# A minibinder against hydroxymyristoyl-ACP dehydratase

The binder covered an exposed strand edge on hydroxymyristoyl-ACP dehydratase from Actinomycetes, along with a neighbouring helix and loops. This surface offered backbone hydrogen-bonding groups, hydrophobic side chains and charges of both signs. The 90-residue binder met it mainly with its first helix, its second strand and the loop between them.

Target sequence: MIIDRIVDVESGEYAVALVNVPNTLAVFDTHFPRFPVLPGVLLLDGMGAVARLVARQPLRRQQSIHGARFRHYVRPGDQIRITVHATEVAADAFACRAVAEVTGRKVATVRRLRFELEELR

Starting binder: MKKKKKVRFFVLYVPASISFDQILRILLFLGFDEFEGISIERDDEGRYVIRLRFRSGDPPEFEAVKRKLSASDYVLDVEEREVDEEEFEE

Predicted starting complex, target first:
């Protein structure tokens, strides 16, 4: 997912970004022809992109996802507000929690996203 | 008389050689209508262990899910598990 607007970033603490869901996404041709719904895994991808804004160091690989819950469908034309808060900032790892909202309603929440940090030299 | 709430979920095993981004693409390709919850962790061998919890009011047919996953070269195995809710939410 592509971030359309960065609302706020406080390095090492949190970030807020907006992601628009255009009608023209190719995924809607197959998911689902008569009932277009944004797949939850694309929300996870978007949350990862916002998490990379929070980290003080480049994130290498996402290692794990804990407690990801998909509460409501996201439809074409929705604007998603993704908020990420850092929960662990260490020399070799970064972890955070994430929330995605549409019109103030939580559509997805993730208790913990964890990433490896890129090693310096 | 009430029983403890049980949670059914599928467990997918994916080789360590598959990237996290490819795992998300595999899940997207499988086209599951809804997940109630997802967890992705590595085991001691470095394989990805993916737990997929579906909504209880519309449970997926395990054989249909397994058939889709068998078409993938990236999934080593698929299992169906059932545990108490408190054990799933660790």
């Amino acid at each position: 997912m592509i971030i359309d607007r960065i609302v706020d970033v406080e390095s090492g603490e949190y970030a807020v970004a907006l992601v628009n869901v255009p009608n023209t996404l190719a995924v809607f041709d197959t998911h689902f022809p008569r009932f277009p719904v944004l797949p939850g895994v694309l929300l996870l991808d978007g949350m990862g992109a916002v998490a990379r804004l929070v980290a003080r160091q480049p994130l290498r690989r996402q290692q794990s996802i804990h407690g990801a819950r998909f509460r409501h469908y996201v439809r074409p034309g929705d604007q998603i507000r993704i908020t990420v808060h850092a929960t662990e900032v260490a020399a070799d790892a970064f972890a955070c929690r994430a929330v995605a909202e549409v019109t103030g309603r939580k559509v997805a929440t993730v208790r913990r996203l964890r990433f490896e940090l890129e090693e310096l030299r | 008389m009430k029983k403890k709430k049980k949670v059914r979920f599928f467990v997918l095993y994916v080789p360590a050689s598959i990237s996290f981004d490819q795992i998300l693409r595999i899940l997207l390709f499988l086209g599951f209508d809804e997940f109630e919850g997802i967890s992705i962790e590595r085991d001691d061998e470095g394989r990805y262990v993916i737990r997929l919890r579906f909504r209880s009011g519309d449970p997926p047919e395990f054989e249909a899910v397994k058939r889709k996953l068998s078409a993938s070269d990236y999934v080593l195995d698929v299992e169906e598990r059932e545990v108490d809710e408190e054990e799933f939410e660790e």

All structures were computed, and effects on binding were estimated from those models rather than measured. Each mutant was made from the working design, the best sequence so far, and compared with it.

## The second strand and the loop before it

The first mutant combined E to N at position 34, G to F at 37 and E to N at 41. Binder E34 had rested on target Y73, G37 had grazed target A68 and R69, and E41 had hydrogen-bonded to target H66. The model expected binding to fall sharply. It found no reliable arrangement of the complex, so no single swap could be blamed.

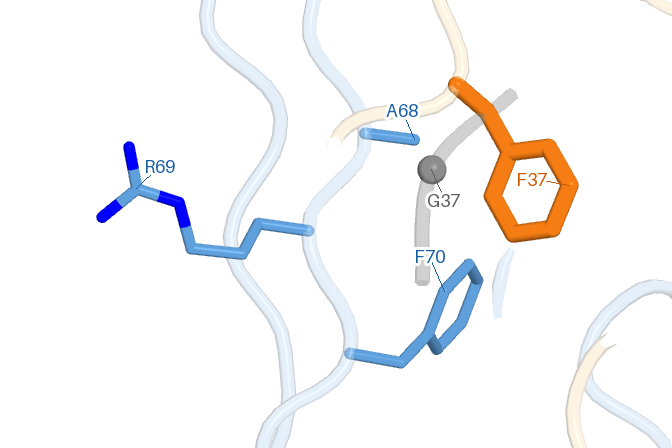
G to F at position 37 beside target A68, R69 and F70, with the old side chain gray, the new one orange and target residues blue. Each close-up shows one of several predicted models, with close polar atoms joined by dashes; the discussion ignores those that don't recur across predictions.

Next came F to H at position 32, E to I at 36 and I to R at 40. Binder F32 had made a backbone hydrogen bond to target H31. E36 had formed a salt bridge with target R69 and paired backbones with F70, while I40 had paired with and packed against target I65. Together the swaps greatly reduced predicted binding, and the binder's placement became uncertain. Losing a charge pair and putting arginine in a hydrophobic contact were plausible causes, neither tested alone.

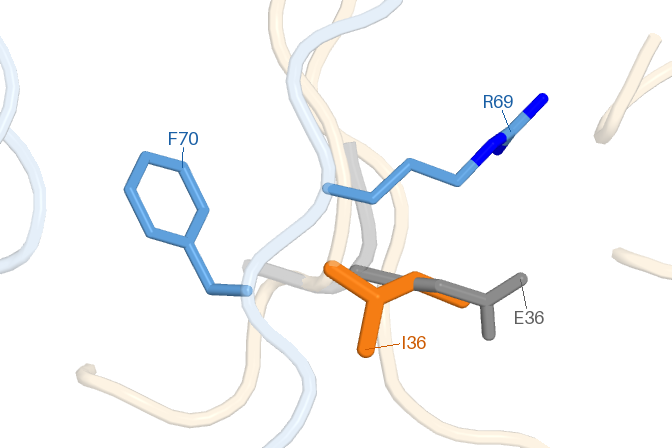
E to I at position 36, with target R69 and F70.

G to I at position 37 replaced the glycine that lay loosely by target A68 and R69. Predicted affinity was essentially unchanged, and the starting sequence remained the working design. Binder I37 packed on target A68 and took over the backbone bond to it from I38, which now paired with target G67. Binder E36 and I38 lost contacts with target F70, so gains and losses may have cancelled.

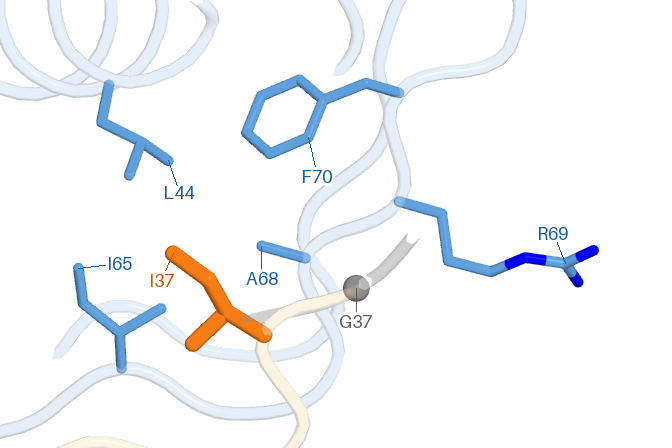
G to I at position 37, with target L44, I65, A68, R69 and F70.

## The first helix and target D45

L to K at position 24 changed a helix residue that lay against target D45. This sequence was predicted to bind more tightly and became the working design. Lysine kept the packing and added a salt bridge, and binder E34 gained a hydrogen bond to the backbone of target G40. A positive charge probably suited the carboxylate better than leucine had.

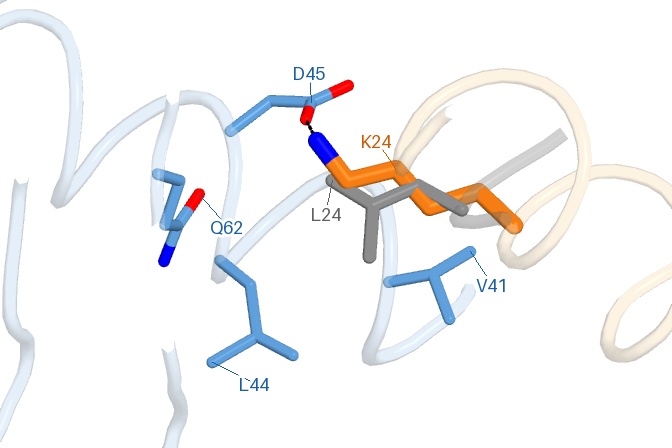
L to K at position 24, with target V41, L44, D45 and Q62.

K to M at position 24 then replaced the partner of target D45 with a long, neutral side chain. The binder showed a loss in computed affinity. Methionine packed on target V41 and L44, but the salt bridge was gone, as were hydrogen bonds from binder E34 and E90. Since lysine outdid both leucine and methionine, its charge seemed to matter more than hydrophobic packing.

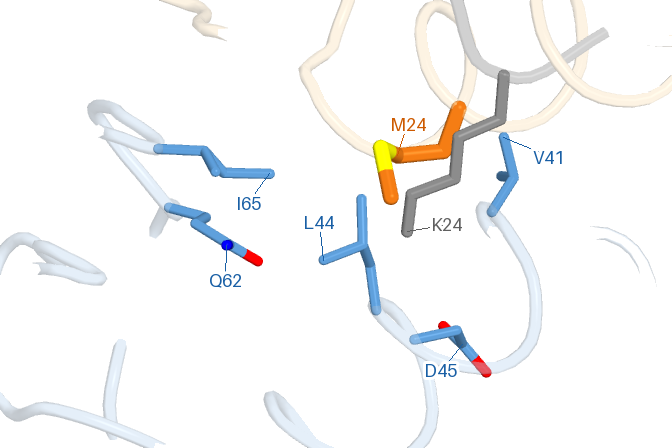
K to M at position 24, with target V41, L44, D45, Q62 and I65.

## Contacts along the target's strand and loops

One mutant joined F to L at position 20, I to T at 38 and E to R at 41. Binder F20 had covered target Q62 through I65, I38 had paired with target A68 and packed on F70, and E41 had hydrogen-bonded to target H66. Binding was expected to drop steeply. No trustworthy complex emerged to show which contacts had been lost.

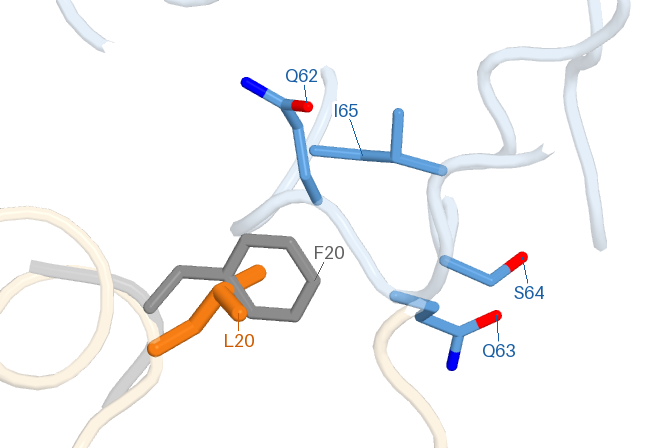
F to L at position 20, with target Q62, Q63, S64 and I65.

Another combined F to G at position 32, F to Y at 35 and E to D at 89. Binder F32 now only brushed the target's own F32, while F35 sat on target F70. E89, in the last helix, had a salt bridge to target R69 and a backbone hydrogen bond to R111. The combination improved predicted binding, and all three swaps entered the working design.

Binder Y35 stayed on target F70, and D89 kept the salt bridge while its backbone bonded to target H66. G32 lay lightly against target H31, P39 and G40, and binder D33 gained packing and hydrogen bonds with target H31. The first helix lost some packing on target V41 and D45. Glycine may have let the loop settle, but its share could not be separated from the others.

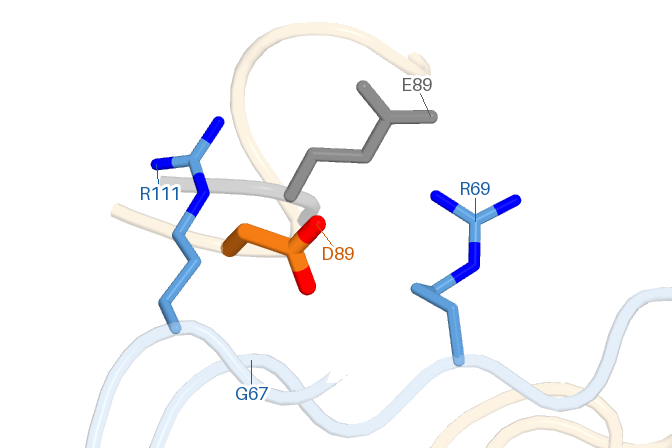
E to D at position 89, with target G67, R69 and R111.

S to F at position 39 replaced a serine that hydrogen-bonded to the backbone of target G67. Modelled affinity stayed about the same, and serine was retained. The ring packed on target H66 and binder D89 picked up a bond to G67, perhaps offsetting the lost one.

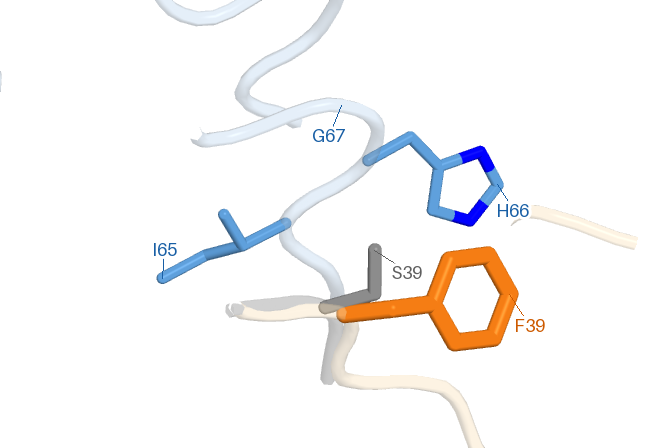
S to F at position 39, with target I65, H66 and G67.

That swap was also tried with D to P at position 33 and I to L at 38. Binder D33 had touched target H31, F32 and V37, I38 had lain on target F70, and S39 had bonded to target G67. This sequence bound more loosely in the prediction. Proline kept the loop packing and reached target Y73 but made no hydrogen bonds to H31, and leucine no longer packed on F70. As the swap at 39 had been neutral alone, the other two were the likelier causes.

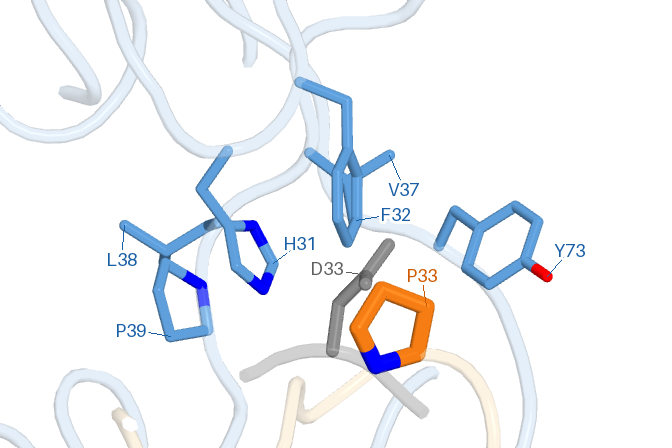
D to P at position 33, with target H31, F32, V37, L38, P39 and Y73.

## The first helix and the binder's tail

L to V at position 27 shortened a helix residue that scarcely reached target V41. The binder suffered a large loss in predicted affinity. Valine actually packed on V41, and only a hydrogen bond from binder D33 to target H31 disappeared, so the contacts did not explain so large an effect. Valine's lower preference for helices may have contributed.

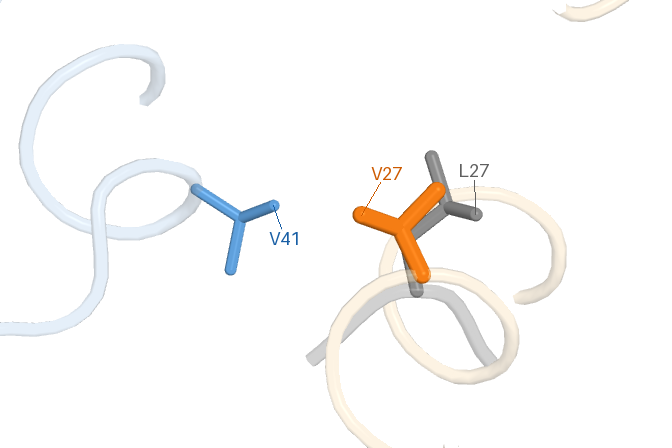
L to V at position 27, with target V41.

F to L at position 20 was then made alone, where the ring covered target Q62 through I65. The model expected binding to hold, and phenylalanine stayed. Leucine touched the same residues, and binder Y35 gained packing on target V41. An aromatic ring therefore seemed unnecessary, which shifted suspicion in the earlier triple mutant toward positions 38 and 41.

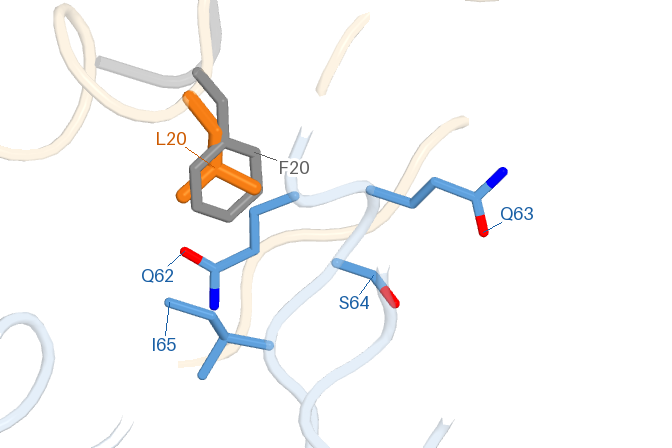
F to L at position 20 as a single swap, with target Q62, Q63, S64 and I65.

D to F at position 89 replaced the acid that paired with target R69 and made a backbone bond to H66. It did essentially nothing to computed binding and was not kept. The ring lay against R69 and binder E90 took over the bond to H66, while binder D33 came away from target H31. Packing on the arginine could apparently substitute for the charge pair.

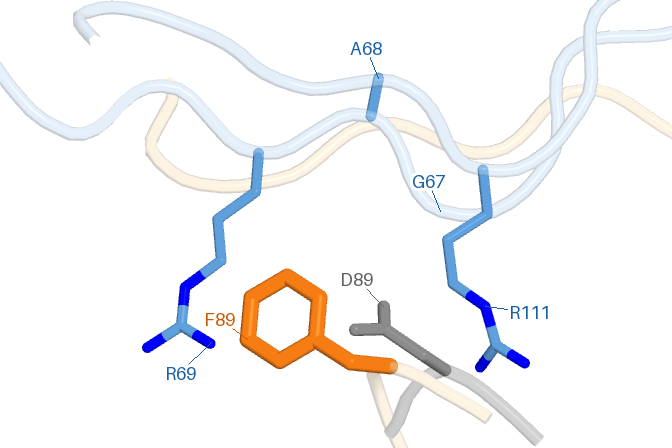
D to F at position 89, with target G67, A68, R69 and R111.

## The second strand and peripheral positions

I to M at position 40 altered the residue that paired with and packed on target I65. Predicted affinity was lower. Methionine kept both contacts and reached target Q62, but binder F20 lost packing on target Q63 and S64, and binder K24 lost a hydrogen bond to Q62. The longer side chain may have crowded its neighbours on the helix.

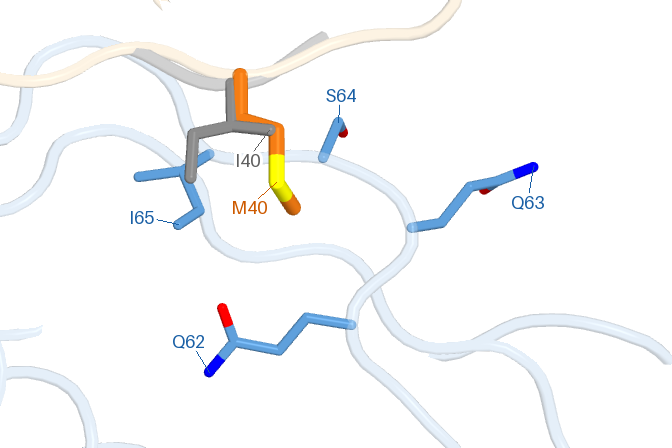
I to M at position 40, with target Q62, Q63, S64 and I65.

G to L at position 32 put a side chain where the loop skimmed target H31, P39 and G40. The mutant was predicted to bind less tightly. Leucine found no lasting contact, binder D33 lost its backbone bond to target H31 and its packing on V37, and binder K24 left target V41. The loop seemed to benefit from glycine's small size or flexibility.

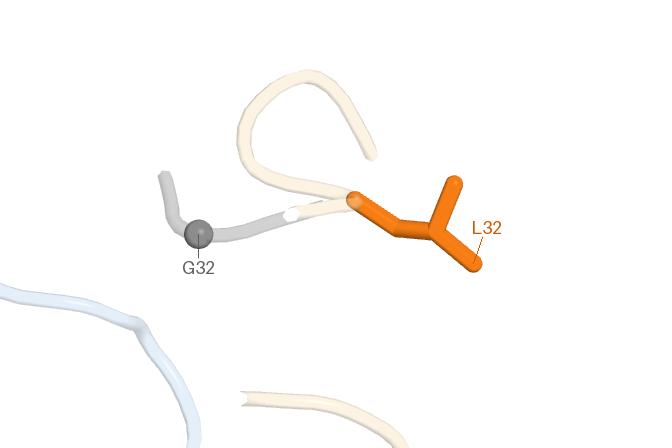
G to L at position 32, with the old binder laid onto the new pose and no target residue near enough to draw.

S to L at position 39 again replaced the serine bonded to target G67. Modelled affinity fell below that of the working design. Leucine packed on target H66, much as phenylalanine had done without penalty, so the contacts did not account for the difference.

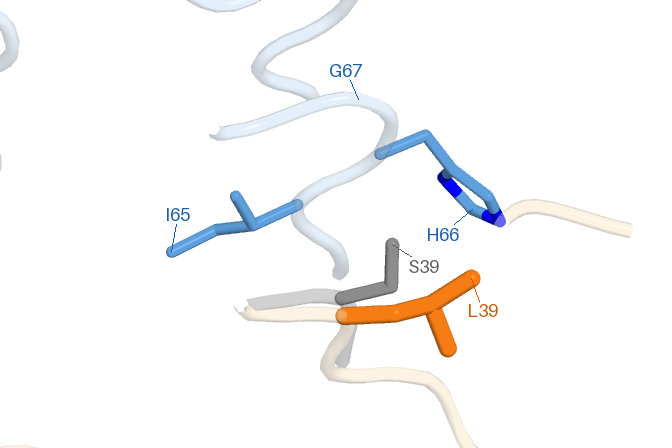
S to L at position 39, with target I65, H66 and G67.

F to Y at position 88 added a hydroxyl to a residue in the last helix that had no persistent target contact. The model expected binding to rise, and this became the working design. Tyrosine made no persistent contact either, and binder D33 lost its interactions with target H31. The contacts left the gain unexplained.

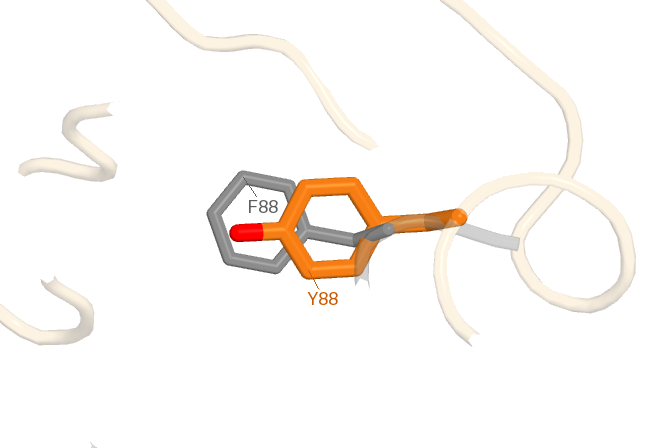
F to Y at position 88, with no target residue near enough to draw.

I to L at position 38 was made alone, at the residue that paired with target A68 and packed on F70. It reduced predicted binding. As in the earlier combination, leucine kept the backbone bond but lost F70, and here binder K24 also left target V41. Isoleucine's branching probably fitted this strand position better, although the swap at 37 had lost the F70 contact without a net cost.

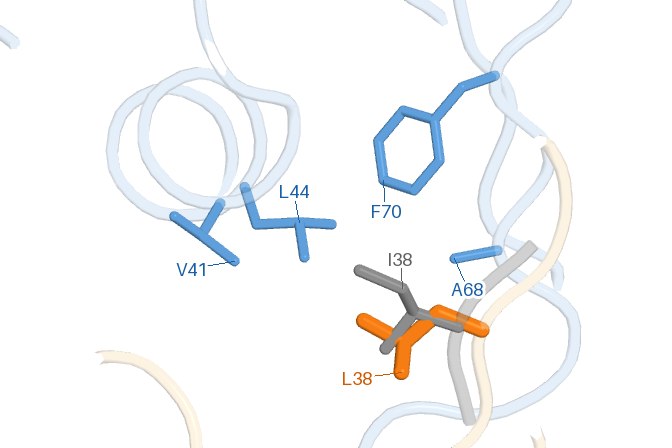
I to L at position 38, with target V41, L44, A68 and F70.

## What the target wants from a binder

The best design carried L to K at position 24, F to G at 32, F to Y at 35, F to Y at 88 and E to D at 89. It was predicted to bind far better than the start, with a confidently modelled interface.

Final binder: MKKKKKVRFFVLYVPASISFDQIKRILLFLGGDEYEGISIERDDEGRYVIRLRFRSGDPPEFEAVKRKLSASDYVLDVEEREVDEEEYDE

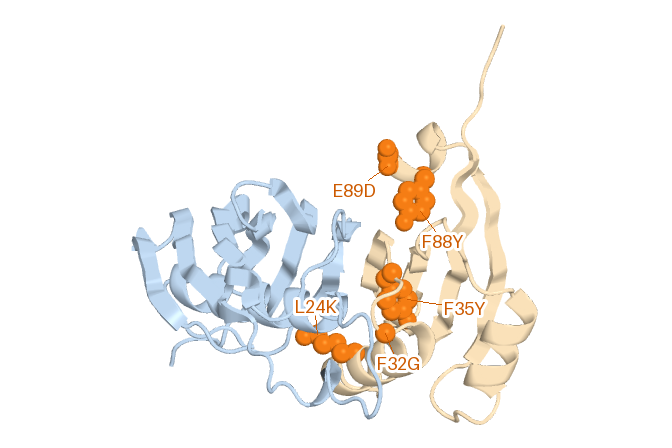
The final complex, with the target pale blue, the binder pale orange and side chains that differ from the start as orange spheres.

The predictions favored extending the target's sheet, with the backbones of binder E36, I38 and I40 paired to target F70, A68 and I65. Isoleucine was preferred at both 38 and 40, packing on target F70 and I65. Binder Y35 also covered target F70, and binder E41 hydrogen-bonded to target H66.

On the first helix, they favored a positive charge at 24 facing target D45, leucine at 27, and either phenylalanine or leucine at 20. Elsewhere they favored glycine at 32, serine or phenylalanine at 39 and, for unclear reasons, tyrosine at 88. Position 89 accepted an acid or an aromatic ring, and in the final model D89 paired with target R111.

The swaps to avoid, by these predictions, were a neutral hydrophobic residue at 24, valine at 27, leucine at 32, 38 or 39, and methionine at 40. Every mutant that changed two positions of the second strand at once was also predicted to bind worse.